# Exploring a minibinder's interface with a Dabb family protein

The target is a Dabb family protein from Flavobacteriaceae.

Target sequence: MEKTNNIEEKFIHLVYFWLKHPENTNDRKAFEQAMQKFLNTTKFAHNKHFGKPAATKRPVVDDSYTYCLKVTFKDIDEHNNYQIEPAHKLFIEEAKPLWERVLIYDSEM

The binder is a helical minibinder of 93 residues.

Starting sequence: QSKSEAKKAYEEAEKFYLENRDFIRNMIDLLFEINNGDDYGSGDLSDEQKKLLEKYEKKLEEFDDADDYNKAIFAFYYYYALSLLEKSELSSQ

Co-folded model of the target and the binder:
């Protein structure tokens, strides 16, 4: 059984999205479609996770976001290429009108 | 200096995206359709999709090999689409 920790996990890119209208089902569908298209066409992102707040309830848990994206890169150069690739630009164009806030944590071994 | 190089790359990528937005969008949509369009065993391209691939092939011939990051991006999407189509044709035989 291969380990899940490989060279592509040296750089973790975590993104939290707050939609302008998280209760609007059409907006959620549009965001999810844009994200799925992006994740199926990106050249650079690996080990992808796309989800919503888990049902954990503790004072230190921030569950105010609408969606969470996690992807990994082998290094910072791959991250930089991810940021400028056309698939990412298209995702921003399609999804940015739907969100009000984005928070990013980039973490490196 | 590496920050200046990164800023330049971002600006060039943005300019390239804006100048080629329709081609980029159509190719990305095509990749998505090929990647996820096999529910009824259909891997065949429409005539319009075939014309899109021909336009991309011609666009690639217009780039200068020596200095064009953008050519590499177009080539990636174009040859990725071709590789998916070749796999679909082999699977359907």
């Amino acid at each position: 059984m291969e380990k899940t920790n490989n060279i592509e996990e040296k750089f973790i890119h975590l993104v939290y999205f707050w939609l302008k209208h998280p209760e609007n089902t059409n907006d959620r569908k549009a965001f999810e479609q844009a994200m799925q298209k992006f994740l199926n066409t990106t050249k650079f992102a690996h080990n992808k996770h796309f989800g919503k707040p888990a049902a954990t309830k503790r004072p230190v848990v921030d569950d105010s976001y609408t969606y969470c994206l996690k992807v990994t890169f082998k290094d910072i150069d791959e991250h930089n290429n991810y940021q400028i690739e056309p698939a990412h630009k298209l995702f921003i164009e399609e999804a940015k009108p739907l969100w009000e806030r984005v928070l990013i944590y980039d973490s490196e071994m | 200096q590496s920050k200046s190089e990164a800023k330049k790359a971002y600006e060039e990528a943005e300019k390239f995206y804006l100048e080629n937005r329709d081609f980029i969008r159509n190719m990305i949509d095509l990749l998505f359709e090929i990647n996820n369009g096999d529910d009824y065993g259909s891997g065949d391209l429409s005539d319009e999709q075939k014309k899109l691939l021909e336009k991309y092939e011609k666009k690639l011939e217009e780039f200068d090999d020596a200095d064009d990051y953008n050519k590499a991006i177009f080539a990636f999407y174009y040859y990725y689409a071709l590789s998916l189509l070749e796999k679909s044709e082999l699977s359907s035989q």

The site on the target is mostly helical and spans two stretches, Q33 to F44 and N81 to E94. It mixes nonpolar residues such as I84, P86, A87 and L90 with charged ones such as K37, K43, E85, K89 and E93. The binder faces it with its first and third helices.

All structures and binding effects described here are computed predictions, not laboratory measurements. Each variant is made from, and compared with, the incumbent, meaning the best design so far. Changes always refer to binder residues.

## 1. I28→L

In the binder's first helix, I28 rests against target K37, T41, P86, A87 and L90. How does predicted affinity respond to I28→L?

It rises, and this variant becomes the incumbent. Leucine keeps target T41, A87 and L90 while letting go of K37 and P86. The two side chains are equal in size, so the gain probably reflects shape, or leucine's greater preference for helices.

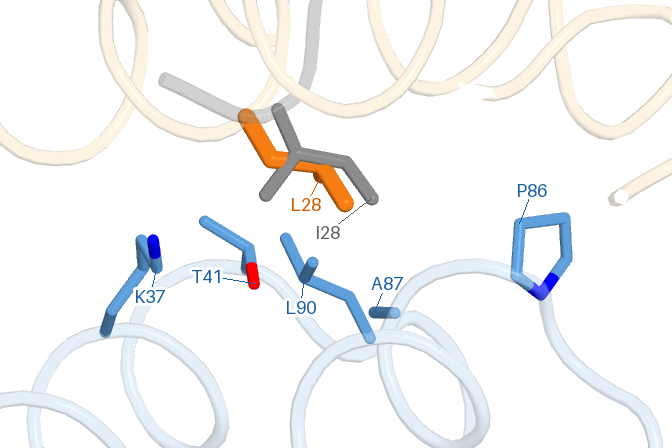
I28→L beside target K37, T41, P86, A87 and L90, with the old side chain gray, the new one orange and target residues blue. Each close-up shows one of several predicted models, with close polar atoms joined by dashes; the discussion ignores those that don't recur across predictions.

## 2. K71→N + S92→I

Neither K71 nor S92, in the binder's third helix, touches the target steadily. Does K71→N + S92→I bind more poorly than the incumbent?

No, it is predicted to bind more strongly, and both changes are kept. Neither new residue makes steady contact, but binder Y69 gains a hydrogen bond to the backbone of target E85, and binder I73 settles against E85. The effect seems indirect, and neither change can be credited alone.

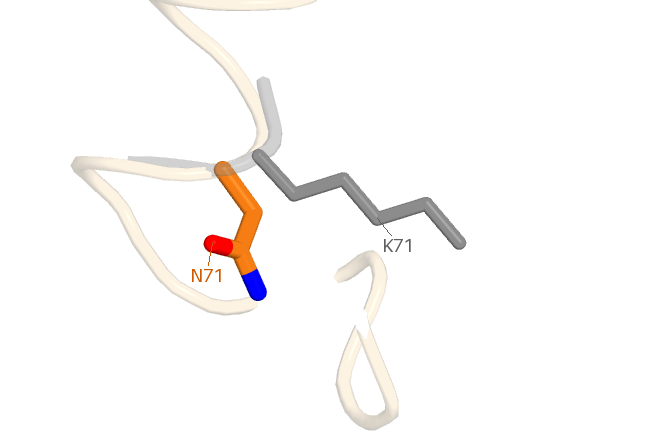
K71→N, with no target residue near enough to draw.

## 3. F76→G

F76, in the binder's third helix, lies against target K43. Is the design a worse binder after F76→G?

Yes, it is predicted to bind far worse. Glycine only grazes K43, and binder Y69 loses its contacts with target F44 and N81. Removing the ring probably uncovers the lysine's hydrocarbon stem, and glycine may also loosen the helix.

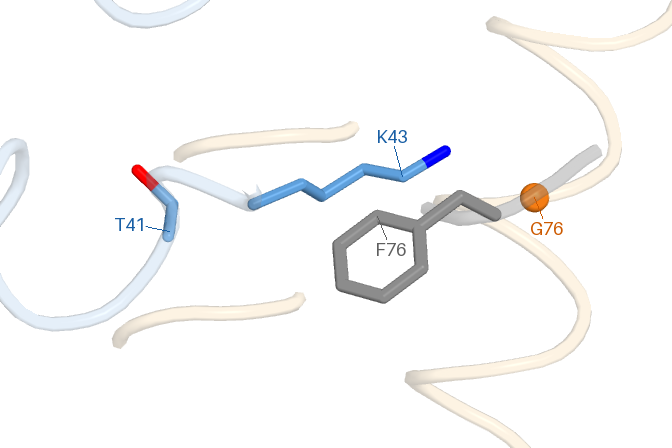
F76→G beside target T41 and K43.

## 4. L28→M

Binder L28 sits among target T41, A87 and L90. How does L28→M fare against the incumbent?

It fares far worse in the prediction. Methionine keeps those partners and adds target K37, but binder Y17, Y69 and I73 lose contacts with target P86, E85 and K43, respectively. The longer, more flexible chain may nudge the surrounding interface out of place.

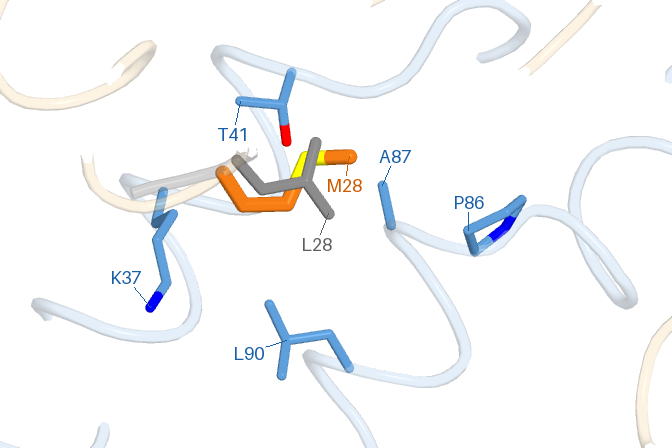
L28→M among target K37, T41, P86, A87 and L90.

## 5. Y17→E

Y17, in the binder's first helix, covers target P86, K89 and L90 and hydrogen-bonds to E93. What does Y17→E do to predicted affinity?

It falls sharply, and no reliable bound arrangement emerges. Glutamate probably cannot replace the ring's broad surface, and it would bring a negative charge near target E93.

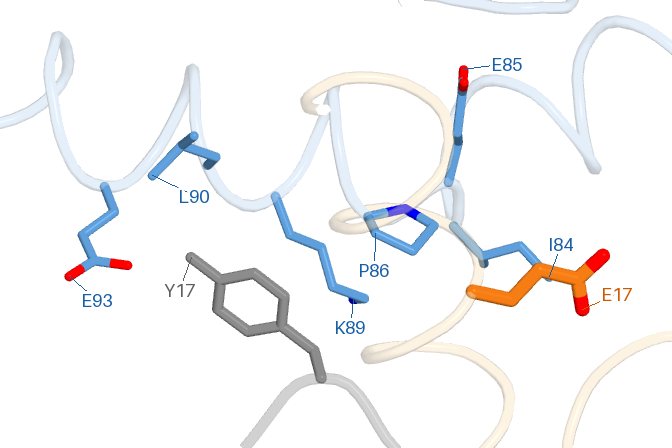
Y17→E laid onto the earlier design's pose, with target I84, E85, P86, K89, L90 and E93.

## 6. Y17→F + L60→E

Binder Y17 meets target P86, K89, L90 and E93, while L60, in the binder's second helix, has no steady target contact. Does Y17→F + L60→E weaken binding?

Yes, predicted binding is far weaker, and the binder's placement is uncertain. Phenylalanine lacks the hydroxyl to bond with target E93, while a charge at position 60 could disturb the binder's fold. Either or both may be responsible.

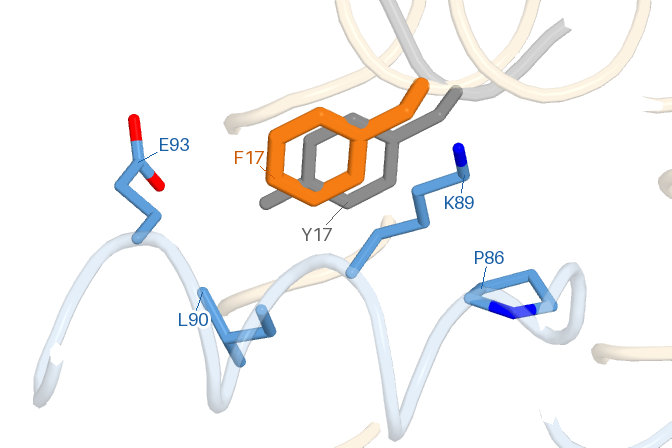
Y17→F beside target P86, K89, L90 and E93.

## 7. F32→D + N36→K

In the binder's first helix, F32 leans on target Q36, K37 and N40, while binder N36 has no steady target partner. Is binding worse after F32→D + N36→K?

Yes, it is predicted to be far worse, with no dependable model of the complex. Losing the aromatic surface is a plausible cause, though this pair cannot separate that from the added lysine.

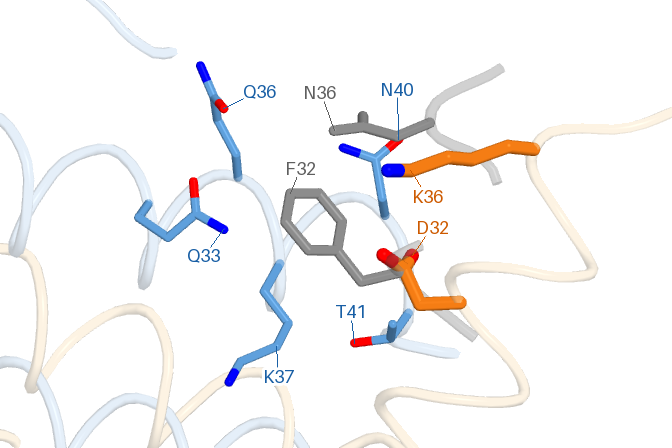
F32→D + N36→K laid onto the earlier design's pose, with target Q33, Q36, K37, N40 and T41.

## 8. R25→E + L31→E

Along the binder's first helix, R25 touches target L90, and binder L31 touches target T41. How does R25→E + L31→E compare with the incumbent?

It is predicted to fare far worse and cannot be placed with confidence. Both changes put negative charge against uncharged partners, where shedding water is probably costly. Their separate effects are unknown.

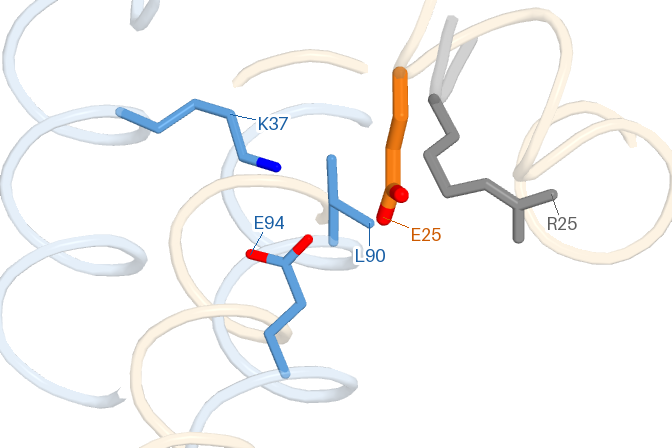
R25→E laid onto the earlier design's pose, with target K37, L90 and E94.

## 9. Y77→F

Y77, in the binder's third helix, rests on target E85 and P86 and hydrogen-bonds to E85 and the backbone of A87. Where does predicted affinity go with Y77→F?

It drops steeply, leaving no trustworthy pose. Only the hydroxyl is removed, which suggests that its hydrogen bonds are central to positioning the binder.

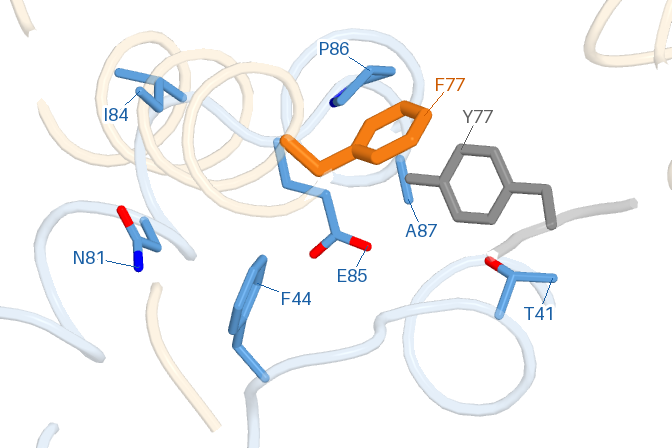
Y77→F laid onto the earlier design's pose, with target T41, F44, N81, I84, E85, P86 and A87.

## 10. E14→D

E14, in the binder's first helix, forms a salt bridge with target K89. Is it true that E14→D binds more poorly than the incumbent?

No, it is predicted to bind more strongly and becomes the new incumbent. Aspartate keeps the salt bridge, although binder Y69 loses its hydrogen bond to the backbone of target E85. A shorter side chain may give up less freedom when it pairs, but the contacts alone do not explain the gain.

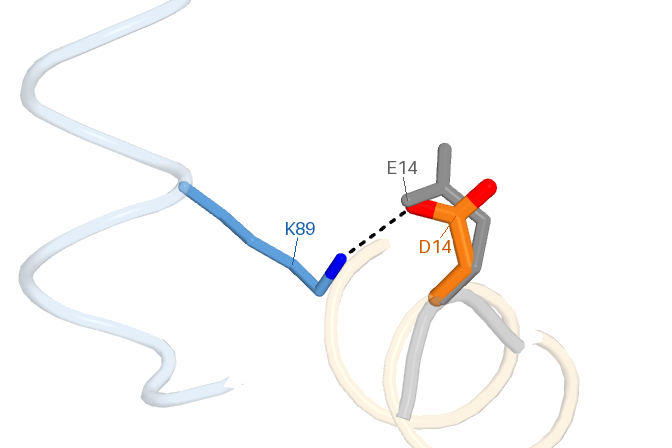
E14→D beside target K89.

## 11. F32→D

Binder F32 now lies against target Q36 and K37. Does F32→D by itself make a worse binder?

Yes, a far worse one by prediction. Aspartate keeps target K37, loses Q36 and hydrogen-bonds to N40. Binder N35 and N36 also gain contacts with N40, and binder Y69 regains its bond to target E85. These additions apparently cannot make up for the missing ring.

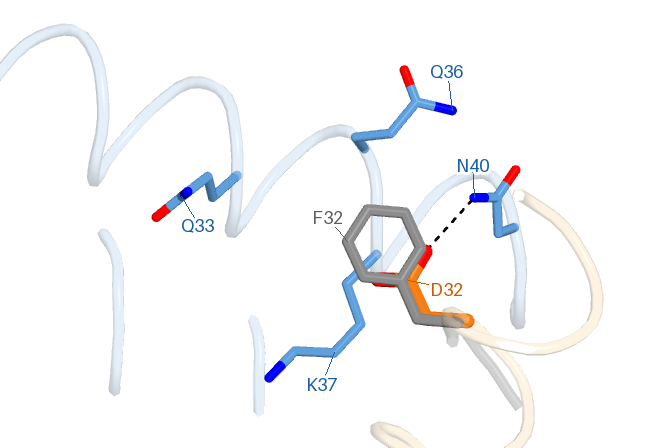
F32→D beside target Q33, Q36, K37 and N40.

## 12. Y77→S

Binder Y77 lays its ring on target E85 and P86 while bonding to E85 and the A87 backbone. How does Y77→S fare?

It fares far worse in the calculation, which finds no convincing bound position. Serine has a hydroxyl but is probably too short to reach the same partners. Together with the phenylalanine result, this suggests that the position needs both ring and hydroxyl.

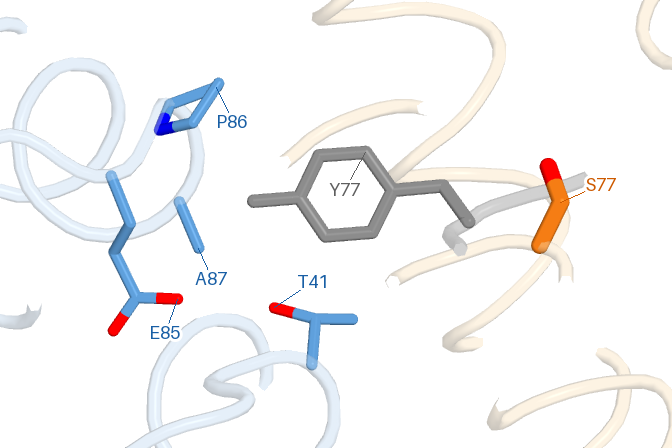
Y77→S beside target T41, E85, P86 and A87.

## 13. D67→Y

D67 lies in a binder loop, without steady target contact. What happens to predicted affinity with D67→Y?

It falls a long way. Tyrosine finds no steady partner either, while binder Y17 loses its packing on target P86 and binder Y77 its packing on target E85. The aspartate may help shape the loop that positions the third helix.

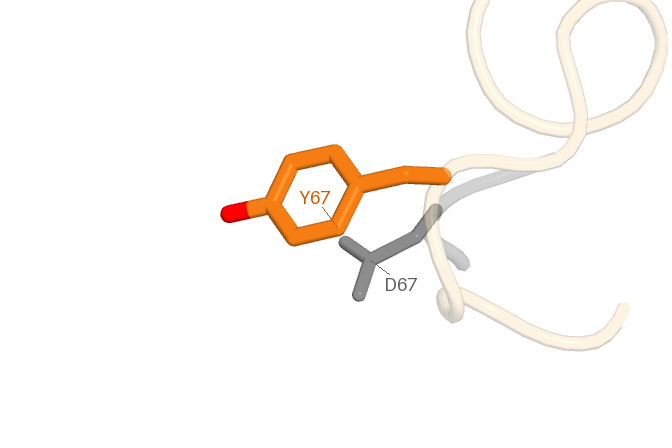
D67→Y, with no target residue close enough to show.

## 14. Y10→H + R21→W

In the binder's first helix, Y10 touches target I84, and binder R21 lies against target E93 in a salt bridge. Does Y10→H + R21→W bind less well than the incumbent?

Yes, predicted binding is far poorer, and the pose is unresolved. Tryptophan cannot form the salt bridge, and histidine offers I84 a smaller, more polar ring. Either loss could matter.

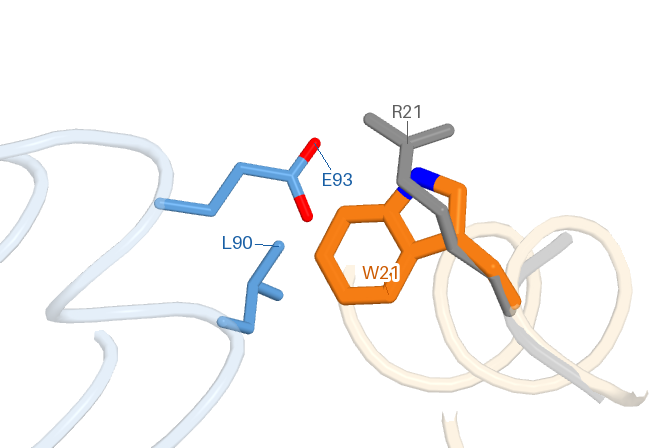
R21→W laid onto the earlier design's pose, with target L90 and E93.

## 15. S4→E

S4, near the start of the binder's first helix, makes no steady contact with the target. Is the binder worse after S4→E?

Yes, it is predicted to bind worse. Glutamate makes no steady contact either, so the interface offers no clear explanation.

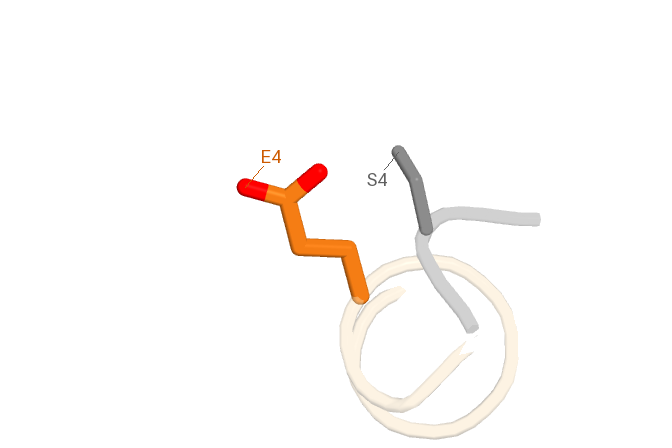
S4→E, with no target residue within drawing range.

## 16. N35→E

N35, in the binder's first helix, hydrogen-bonds to target N40. How does N35→E measure up to the incumbent?

It is predicted to fare far worse. Glutamate still touches N40 but loses the hydrogen bond, and binder Y77 stops packing against target E85. Asparagine can donate a hydrogen bond, whereas charged glutamate can only accept, which may explain the difference.

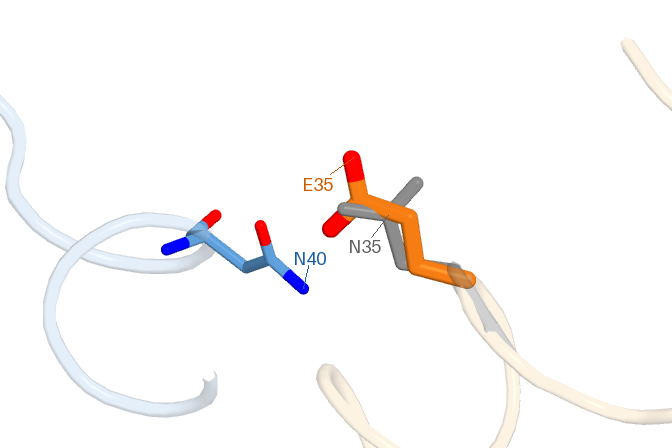
N35→E beside target N40.

## 17. Y17→E

Binder Y17 still covers target P86, K89 and L90 and bonds to E93. With D14 now in the binder, how does Y17→E affect predicted affinity?

It again falls sharply, with no reliable placement. Any attraction between glutamate and target K89 seems too little to replace the tyrosine's packing and hydrogen bond.

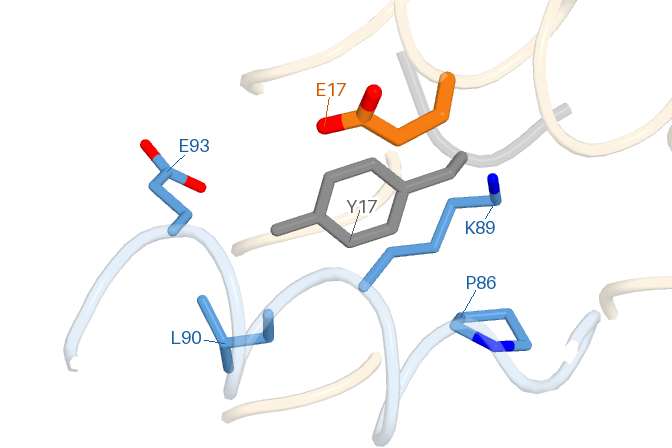
Y17→E beside target P86, K89, L90 and E93.

## 18. F32→Y

The ring of binder F32 meets target Q36 and K37. Does F32→Y bind more weakly than the incumbent?

Yes, predicted binding is weaker. Tyrosine keeps both partners and adds target N40, but its hydroxyl gains no hydrogen bond to the target. Partly burying an unpaired polar group may cost more than the extra contact returns.

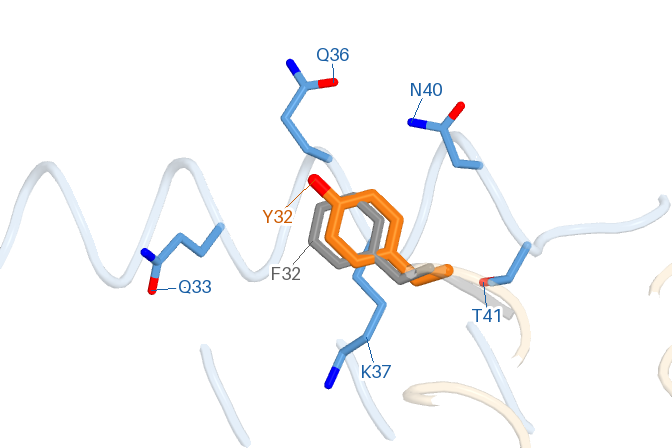
F32→Y beside target Q33, Q36, K37, N40 and T41.

## 19. F32→V

Given that binder F32 spans target Q36 and K37, is the design a worse binder after F32→V?

Yes, it is expected to bind far worse. Valine reaches only K37, and binder Y77 loses its packing on target E85. A close approach of like charges, binder D29 and target E94, also disappears without rescuing the variant. Nonpolar character alone seems insufficient here, as valine is smaller and less suited to a helix.

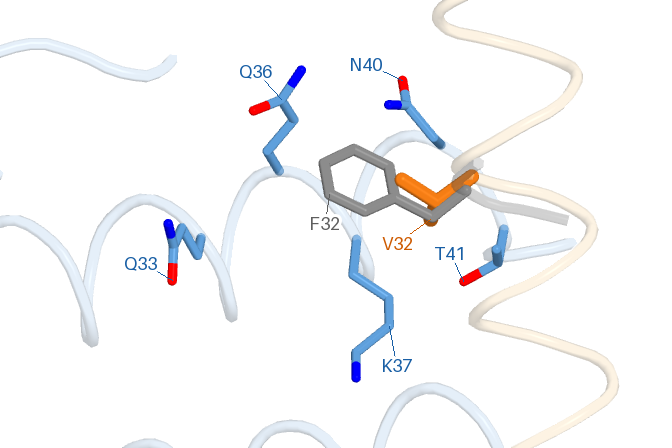
F32→V beside target Q33, Q36, K37, N40 and T41.

## What does this target want from a binder?

The best design overall is variant 10, which carries I28→L + K71→N + S92→I + E14→D. It is predicted to bind far better than the starting design, with a confidently modelled interface.

Final sequence: QSKSEAKKAYEEADKFYLENRDFIRNMLDLLFEINNGDDYGSGDLSDEQKKLLEKYEKKLEEFDDADDYNNAIFAFYYYYALSLLEKSELSIQ

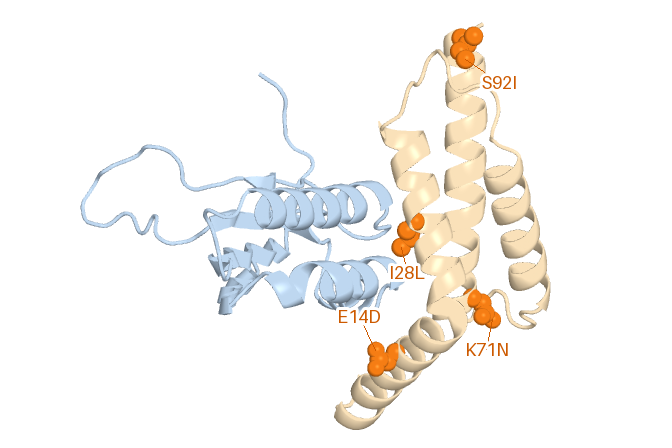
The whole final complex, with the target pale blue, the binder pale orange and side chains that differ from the start as orange spheres.

The predictions favor close packing around target P86, A87 and L90, secured by hydrogen bonds. Binder Y17 and Y77 supply both, the first bonding to target E93 and the second to target E85 and the A87 backbone. At binder position 28, leucine is preferred to isoleucine or methionine.

Along the target's other stretch, they favor phenylalanine at binder position 32, against target Q36 and K37, over tyrosine and especially over valine or aspartate. They also favor keeping binder F76 against target K43 and binder N35 bonded to target N40. For the salt bridge to target K89, the shorter acid is preferred at binder position 14. Binder Y10, R21, R25 and L31 are sensible to retain, though the evidence comes only from paired changes. Binder Y69 and I73 also line the interface but are untested.

The predictions argue against shrinking the interface aromatics, removing the hydroxyl of binder Y77, or putting acids in place of neutral contact residues. Positions without steady target contact, such as binder S4 and D67, also deserve care, and extra contacts alone do not ensure better predicted binding.